# Side-chain swaps in a minibinder for a bacterial thioredoxin-like protein

The target, a bacterial protein with a thioredoxin-like fold: MDAVAYIDAEVIGFVNDTLVPLRLAAADPLLGPRYRIKWTPTLLILDAEGVEQYRTLGFYPPQELIPSLLLGIGKARFNQPDRPAACDCFSSIIDRYPASPQAPEALYLNGVSRYIETHDVANLVAIYDRLAAGYPDSPWLTRADPYRLLKK

The starting binder, 69 residues in two helices: SEEIKRLIELLRQLMQQLYDAYKELAEALAAGGGSADIRAEIRDIKNYIGELFFIIKDASKKLIEKLRQ

Predicted starting complex, target first:
């Protein structure tokens, strides 16, 4: 799956630089049931302990694959926790792939990560303001709505 | 603290949505149908609940600290 699908040089470099790639048969008797693999292809991002942090189904074009991987890696770092490193991933999506389907969620999680690290509610208010400006039709704006009036 | 009261009410609503989603999951499993969409919904609801809980807990802690001063 990964070798044929990822002939774009940017995708190949990103995967080799950021992940330990594994390829499993969907019918693998040990790992298929463990991770509840019901569809192929399935892409999983796991932490070092084998805990699933992100899952996506289906085959992405190369331009959509990188923001997908960045989102998965960012979520894994968020849950470690390593929120500064998670923010690096989310900021990359926002800055380099702003039209991607992952960008509104990355913006939301970036703000949540900054809030958790600083306890400054201005980060939560900024999630709402930035989503309203850039992604007004996104369900992530709806999710951020309760944050818009928070004050110290 | 009206903003915090709004967050607590949203949290209560999400807990009800989570309960309903687990019931839907049980029904889908009993019928032998697919459950991927339901499981994704449950994961999303749980994540939102966690975010709200963190905010409410942090605001409560800050209030207690102010009252001690």
């Amino acid at each position: 799956m990964d070798a044929v699908a990822y002939i774009d040089a940017e995708v190949i470099g990103f995967v080799n630089d950021t992940l330990v790639p594994l390829r499993l048969a969907a019918a693998d008797p040990l790992l298929g049931p463990r991770y509840r693999i019901k569809w192929t292809p399935t892409l999983l991002i796991l932490d070092a302990e084998g805990v699933e942090q992100y899952r996506t189904l289906g085959f992405y074009p190369p331009q959509e694959l990188i923001p997908s991987l960045l989102l998965g890696i960012g979520k894994a770092r968020f849950n470690q926790p390593d929120r500064p490193a998670a923010c690096d991933c989310f900021s990359s999506i926002i800055d380099r792939y702003p039209a991607s389907p992952q960008a509104p969620e990355a913006l939301y999680l970036n703000g949540v990560s900054r809030y958790i690290e600083t306890h400054d509610v201005a980060n939560l208010v900024a999630i709402y303001d930035r989503l309203a400006a850039g992604y007004p039709d996104s369900p992530w704006l709806t999710r951020a709505d309760p944050y818009r009036l928070l004050k110290k | 603290s009206e903003e915090i009261k709004r967050l607590i009410e949203l949290l209560r609503q999400l807990m009800q949505q989570l309960y309903d989603a687990y019931k839907e999951l049980a029904e889908a499993l009993a019928a032998g149908g697919g459950s991927a969409d339901i499981r994704a919904e449950i994961r999303d609801i749980k994540n939102y609940i966690g975010e709200l809980f963190f905010i409410i807990k942090d605001a409560s802690k800050k209030l207690i600290e102010k009252l001690r001063q």

The site is mostly helical. The binder's first helix rests on target P146 and L150, while its second runs past target Y108, Y115, H119, R143 and Y147. All structures and binding outcomes here are computed, not measured.

Each candidate is compared with its parent, the best design so far. Swaps always refer to the binder.

## Candidate 1

What does F53E, in the second helix, do?

Result: Predicted binding is much weaker, and no reliable pose emerges. F53 has no steady target contact, so the interface does not explain the loss. The ring may support the binder's own fold.

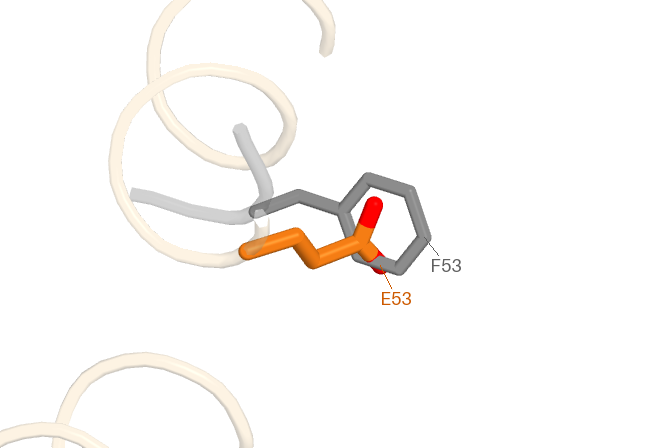
F53E, with no target residue near enough to draw; close-ups show old side chains in gray, new ones in orange and target residues in blue. Each close-up shows one of several predicted models, with close polar atoms joined by dashes; only those that persist from model to model count as bonds in the text.

## Candidate 2

How does E3H/D44T/L52R, spanning both helices, fare?

Result: It falls far behind in the prediction, with no dependable pose. In the parent, E3 lies against target L150, D44 grazes target R143, and L52 packs against target Y147. Putting arginine's charge at that last, hydrophobic contact is a plausible cause, but it is not tested alone.

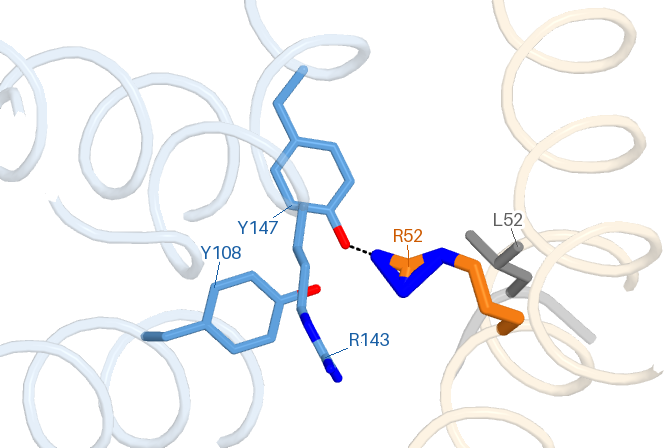
L52R with target Y108, R143 and Y147.

## Candidate 3

What follows from A59I, in the second helix?

Result: It is predicted to be strongly beneficial and becomes the parent. Alanine has no steady contact, whereas isoleucine just reaches target Y115, V121 and L150. The pose shifts: binder E9 and L10 gain packing on target L149, and L10 on target L150. Binder Y48 loses its hydrogen bond to the target R143 backbone, and binder E51 leaves target Y108. The benefit may owe more to this reseating than to isoleucine's light contacts.

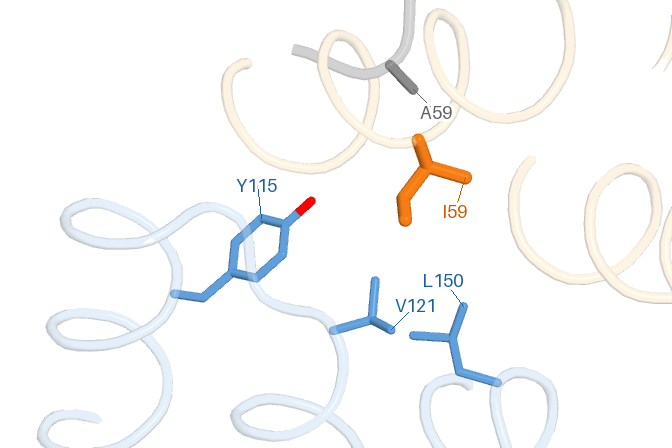
A59I with target Y115, V121 and L150.

## Candidate 4

What happens when E51Q removes a charge from the second helix?

Result: It outperforms the parent in silico and is carried forward. Both side chains lie against target F78 and V112, and binder K62 gains packing on target Y115. An uncharged amide might suit those nonpolar neighbors, though the contacts at 51 are unchanged.

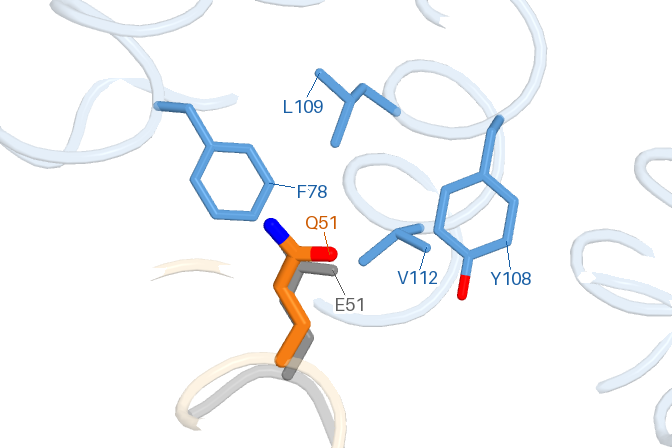
E51Q with target F78, Y108, L109 and V112.

## Candidate 5

How does L14S/N47L/Y48R compare?

Result: It is predicted to destabilize the complex severely. Position 14 loses its packing on target P146. Position 47 goes from brushing target N79 to packing on target F78. R48 meets target R143 as tyrosine did, but now brings a like charge. Binder I55 and K62 also lose packing. Repulsion and lost hydrophobic contact may both contribute.

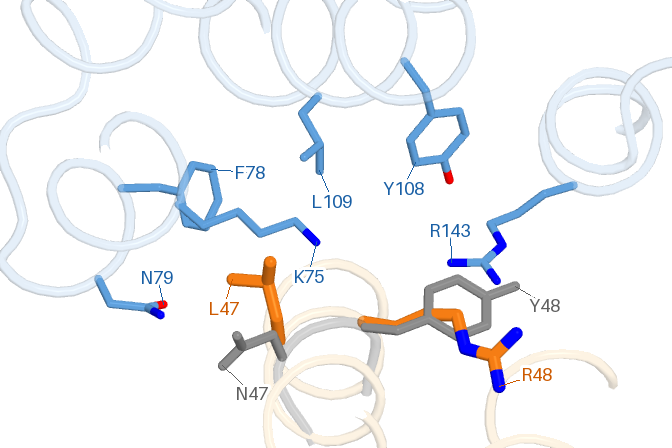
Y48R and N47L with target F78, N79 and R143.

## Candidate 6

What is the effect of L14F/N47S/D58T?

Result: Predicted binding is far weaker, and the pose is uncertain. The swaps replace a leucine on target P146, an asparagine near target N79, and an aspartate hydrogen-bonded to target Y115 and H119. Shorter, uncharged threonine may be unable to keep those bonds, but the three effects cannot be separated.

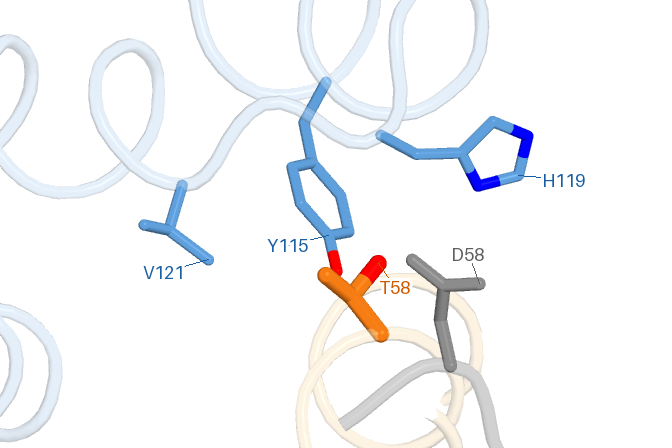
D58T, laid onto the parent's pose, with target Y115, H119 and V121.

## Candidate 7

Where does R6Q/L10K/D44S rank?

Result: It underperforms badly in silico and finds no convincing pose. In the parent, R6 skims target L149 and K151, L10 packs against target P146, L149 and L150, and D44 forms a salt bridge with target K75, despite lying near target E105. Charging a hydrophobic contact or removing the bridge could each be costly.

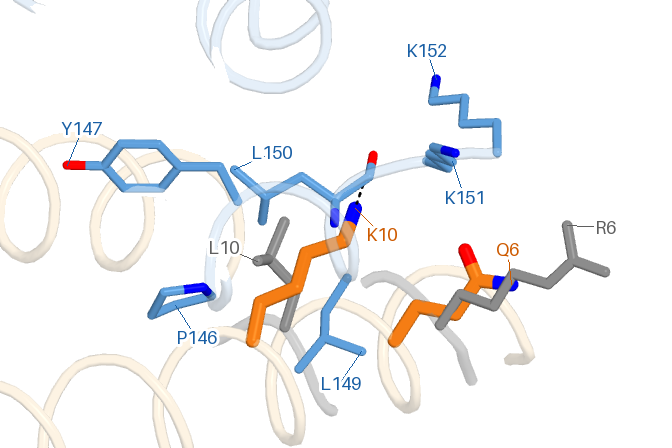
L10K and R6Q with target P146, L149, L150 and K151.

## Candidate 8

What does L14S, in the first helix, do alone?

Result: It is predicted to be deleterious. Small, polar serine gives up leucine's contact with target P146, and binder L10 slips off target L149. Leucine probably helps seat this helix. The drop is smaller than candidate 5's, suggesting that the other swaps there add to the damage.

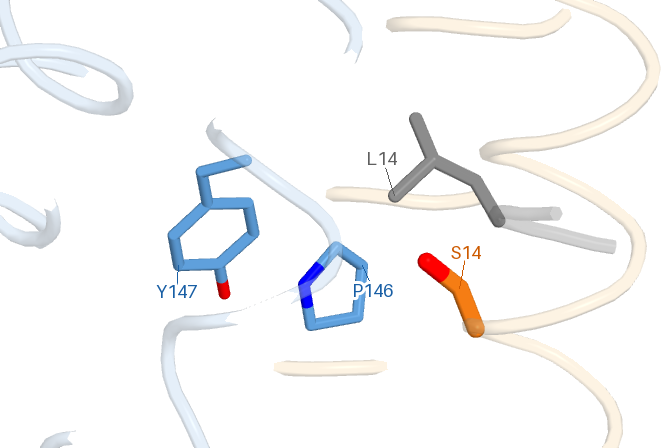
L14S with target P146 and Y147.

## Candidate 9

What comes of reversing a second-helix charge with D58K?

Result: Predicted binding is much weaker. Aspartate packs against and hydrogen-bonds to target Y115 and H119, while lysine only brushes them. Binder F54 loses target H119, and binder K62 loses both target residues. A short hydrogen-bond acceptor seems to hold this whole cluster together.

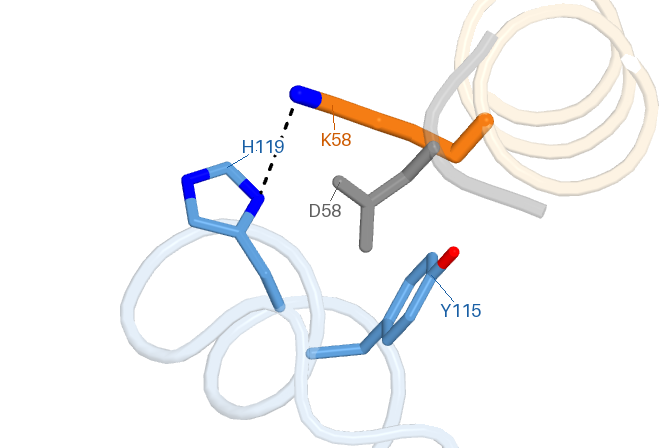
D58K with target Y115 and H119.

## Candidate 10

How does the first helix respond to L10F?

Result: The swap is predicted to be neutral, so the parent stays. Phenylalanine keeps leucine's contacts with target P146, L149 and L150 and adds target Y147, while binder K62 loses packing on target Y115. The patch apparently accepts a larger hydrophobic group without rewarding it.

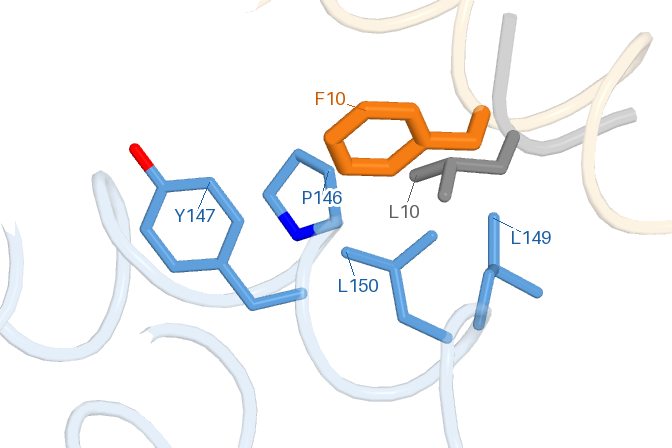
L10F with target P146, Y147, L149 and L150.

## Candidate 11

What does the first-helix charge reversal E9R do?

Result: It comes out level in the prediction and is not kept. Either side chain packs on target L149, presumably through its carbon stem, which would make the charge unimportant. Binder L14 loses contact with target P146 at no evident net cost.

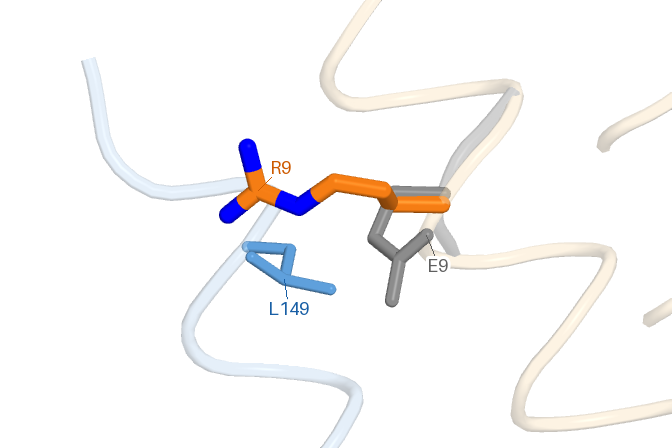
E9R with target L149.

## Candidate 12

How does Y22H/Y48W/L67I fare?

Result: It comes out ahead in the prediction, and all three swaps are carried forward. Positions 22 and 67 have no steady target contact before or after. Tryptophan packs on target R143 as tyrosine did, and its broader ring could favor a cation–π interaction, but no candidate isolates that swap.

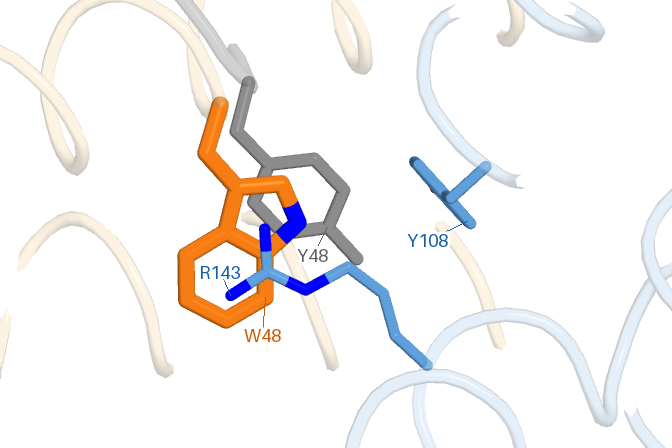
Y48W with target Y108 and R143.

## Candidate 13

What follows from L10I/Q51V/F54H?

Result: It underperforms the parent in silico. I10 keeps leucine's partners, and V51 adds target L109 to F78 and V112. H54 keeps target I116 but trades target Y115 and H119 for packing on F78 and a hydrogen bond to R83. Binder L14 and W48 gain contacts, yet binder I55 loses target Y115 and L124. The new contacts may not make up for the looser packing around target Y115.

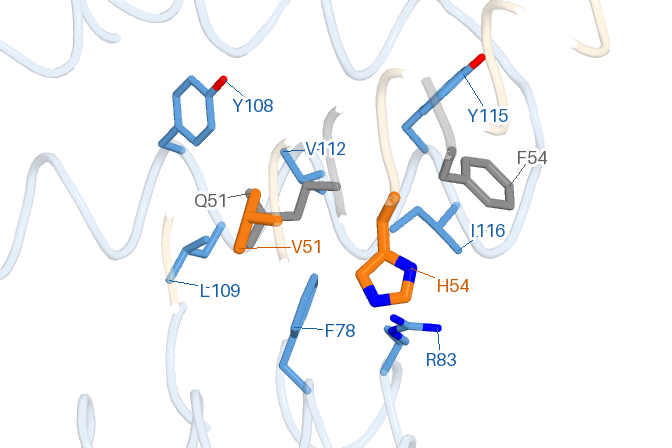
Q51V and F54H with target F78, R83, V112, Y115 and I116.

## Candidate 14

What is the effect of K23M/G34S/W48E?

Result: It is predicted to be strongly deleterious. Position 23 has no steady target contact either way. In the binder's loop, G34's backbone hydrogen bond to target R36 gives way to serine's faint contact with target K38. E48 still packs on target R143 and adds a salt bridge. Losing the aromatic surface or the flexible glycine may outweigh that charge pair.

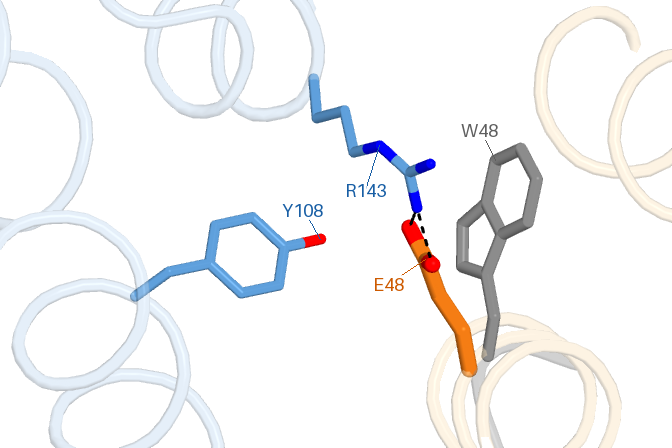
W48E with target Y108 and R143.

## Candidate 15

What happens when Q51E restores the original glutamate?

Result: Predicted binding is essentially unchanged, and Q51 stays. Both residues pack on target F78 and V112. Glutamine's advantage in candidate 4 may therefore depend on the surrounding sequence, and does not establish that charge is unwelcome here.

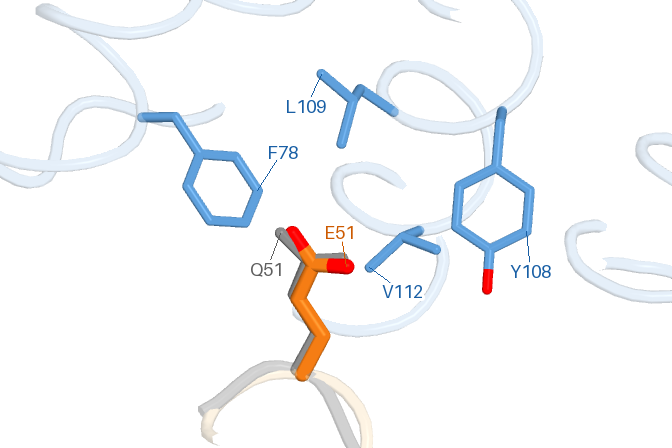
Q51E with target F78, Y108, L109 and V112.

## Candidate 16

How does L7F, in the first helix, compare?

Result: It is predicted to be neutral and is not adopted. Leucine only skims target L150, while phenylalanine packs against it. Extra hydrophobic contact at this edge seems to add little.

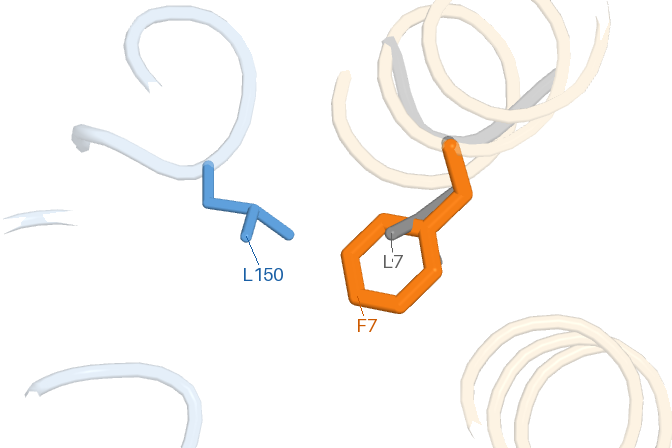
L7F with target L150.

## Candidate 17

Where does L10Y/R39I/D58S rank?

Result: It lands far behind in the prediction, without a trustworthy pose. The swaps replace L10 on the target's P146/L149/L150 patch, R39 beside the like-charged target R36 and R55, and D58 at target Y115 and H119. Since phenylalanine is tolerated at 10 and D58K alone is costly, losing the aspartate is a reasonable suspect, though tyrosine's hydroxyl or R39I could also matter.

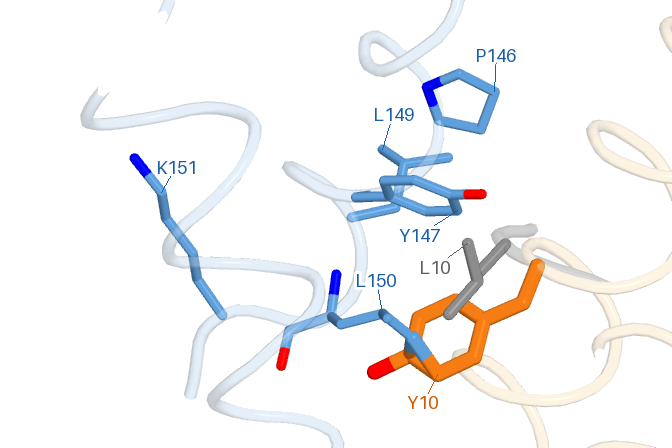
L10Y with target P146, Y147, L149, L150 and K151.

## What this target wants

The best design is candidate 12, which carries Y22H/Y48W/E51Q/A59I/L67I. It comes out far ahead of the start in the prediction, with a confidently modelled interface.

Its sequence: SEEIKRLIELLRQLMQQLYDAHKELAEALAAGGGSADIRAEIRDIKNWIGQLFFIIKDISKKLIEKIRQ

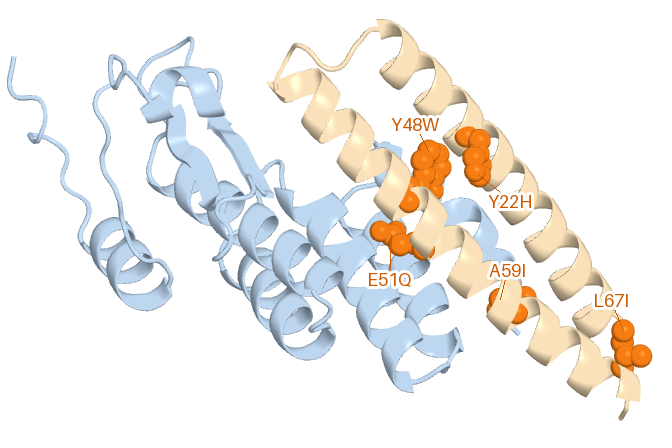
The final complex, with the target in pale blue, the binder in pale orange and side chains that differ from the start as orange spheres.

On the binder's first helix, the predictions favor hydrophobic side chains against target P146, L149 and L150: leucine or phenylalanine at 10, and leucine at 14. Extra bulk at 7 and reversed charge at 9 make little difference.

On the second helix, they favor aspartate at 58, hydrogen-bonded to target Y115 and H119, with F54, I55 and K62 packed around it. Isoleucine at 59 gives the largest predicted gain. Position 51 accepts glutamine or glutamate. With less certainty, since the evidence comes from combined swaps, they favor an aromatic ring at 48 against target R143, and keeping L52, the loop's G34 and D44's salt bridge to target K75.

The predictions argue against lysine at 58, serine at 14 and glutamate at 53, even though F53 makes no steady target contact. Charged residues at 10, 48 and 52 appear only in candidates that fall far behind, so they are also best avoided.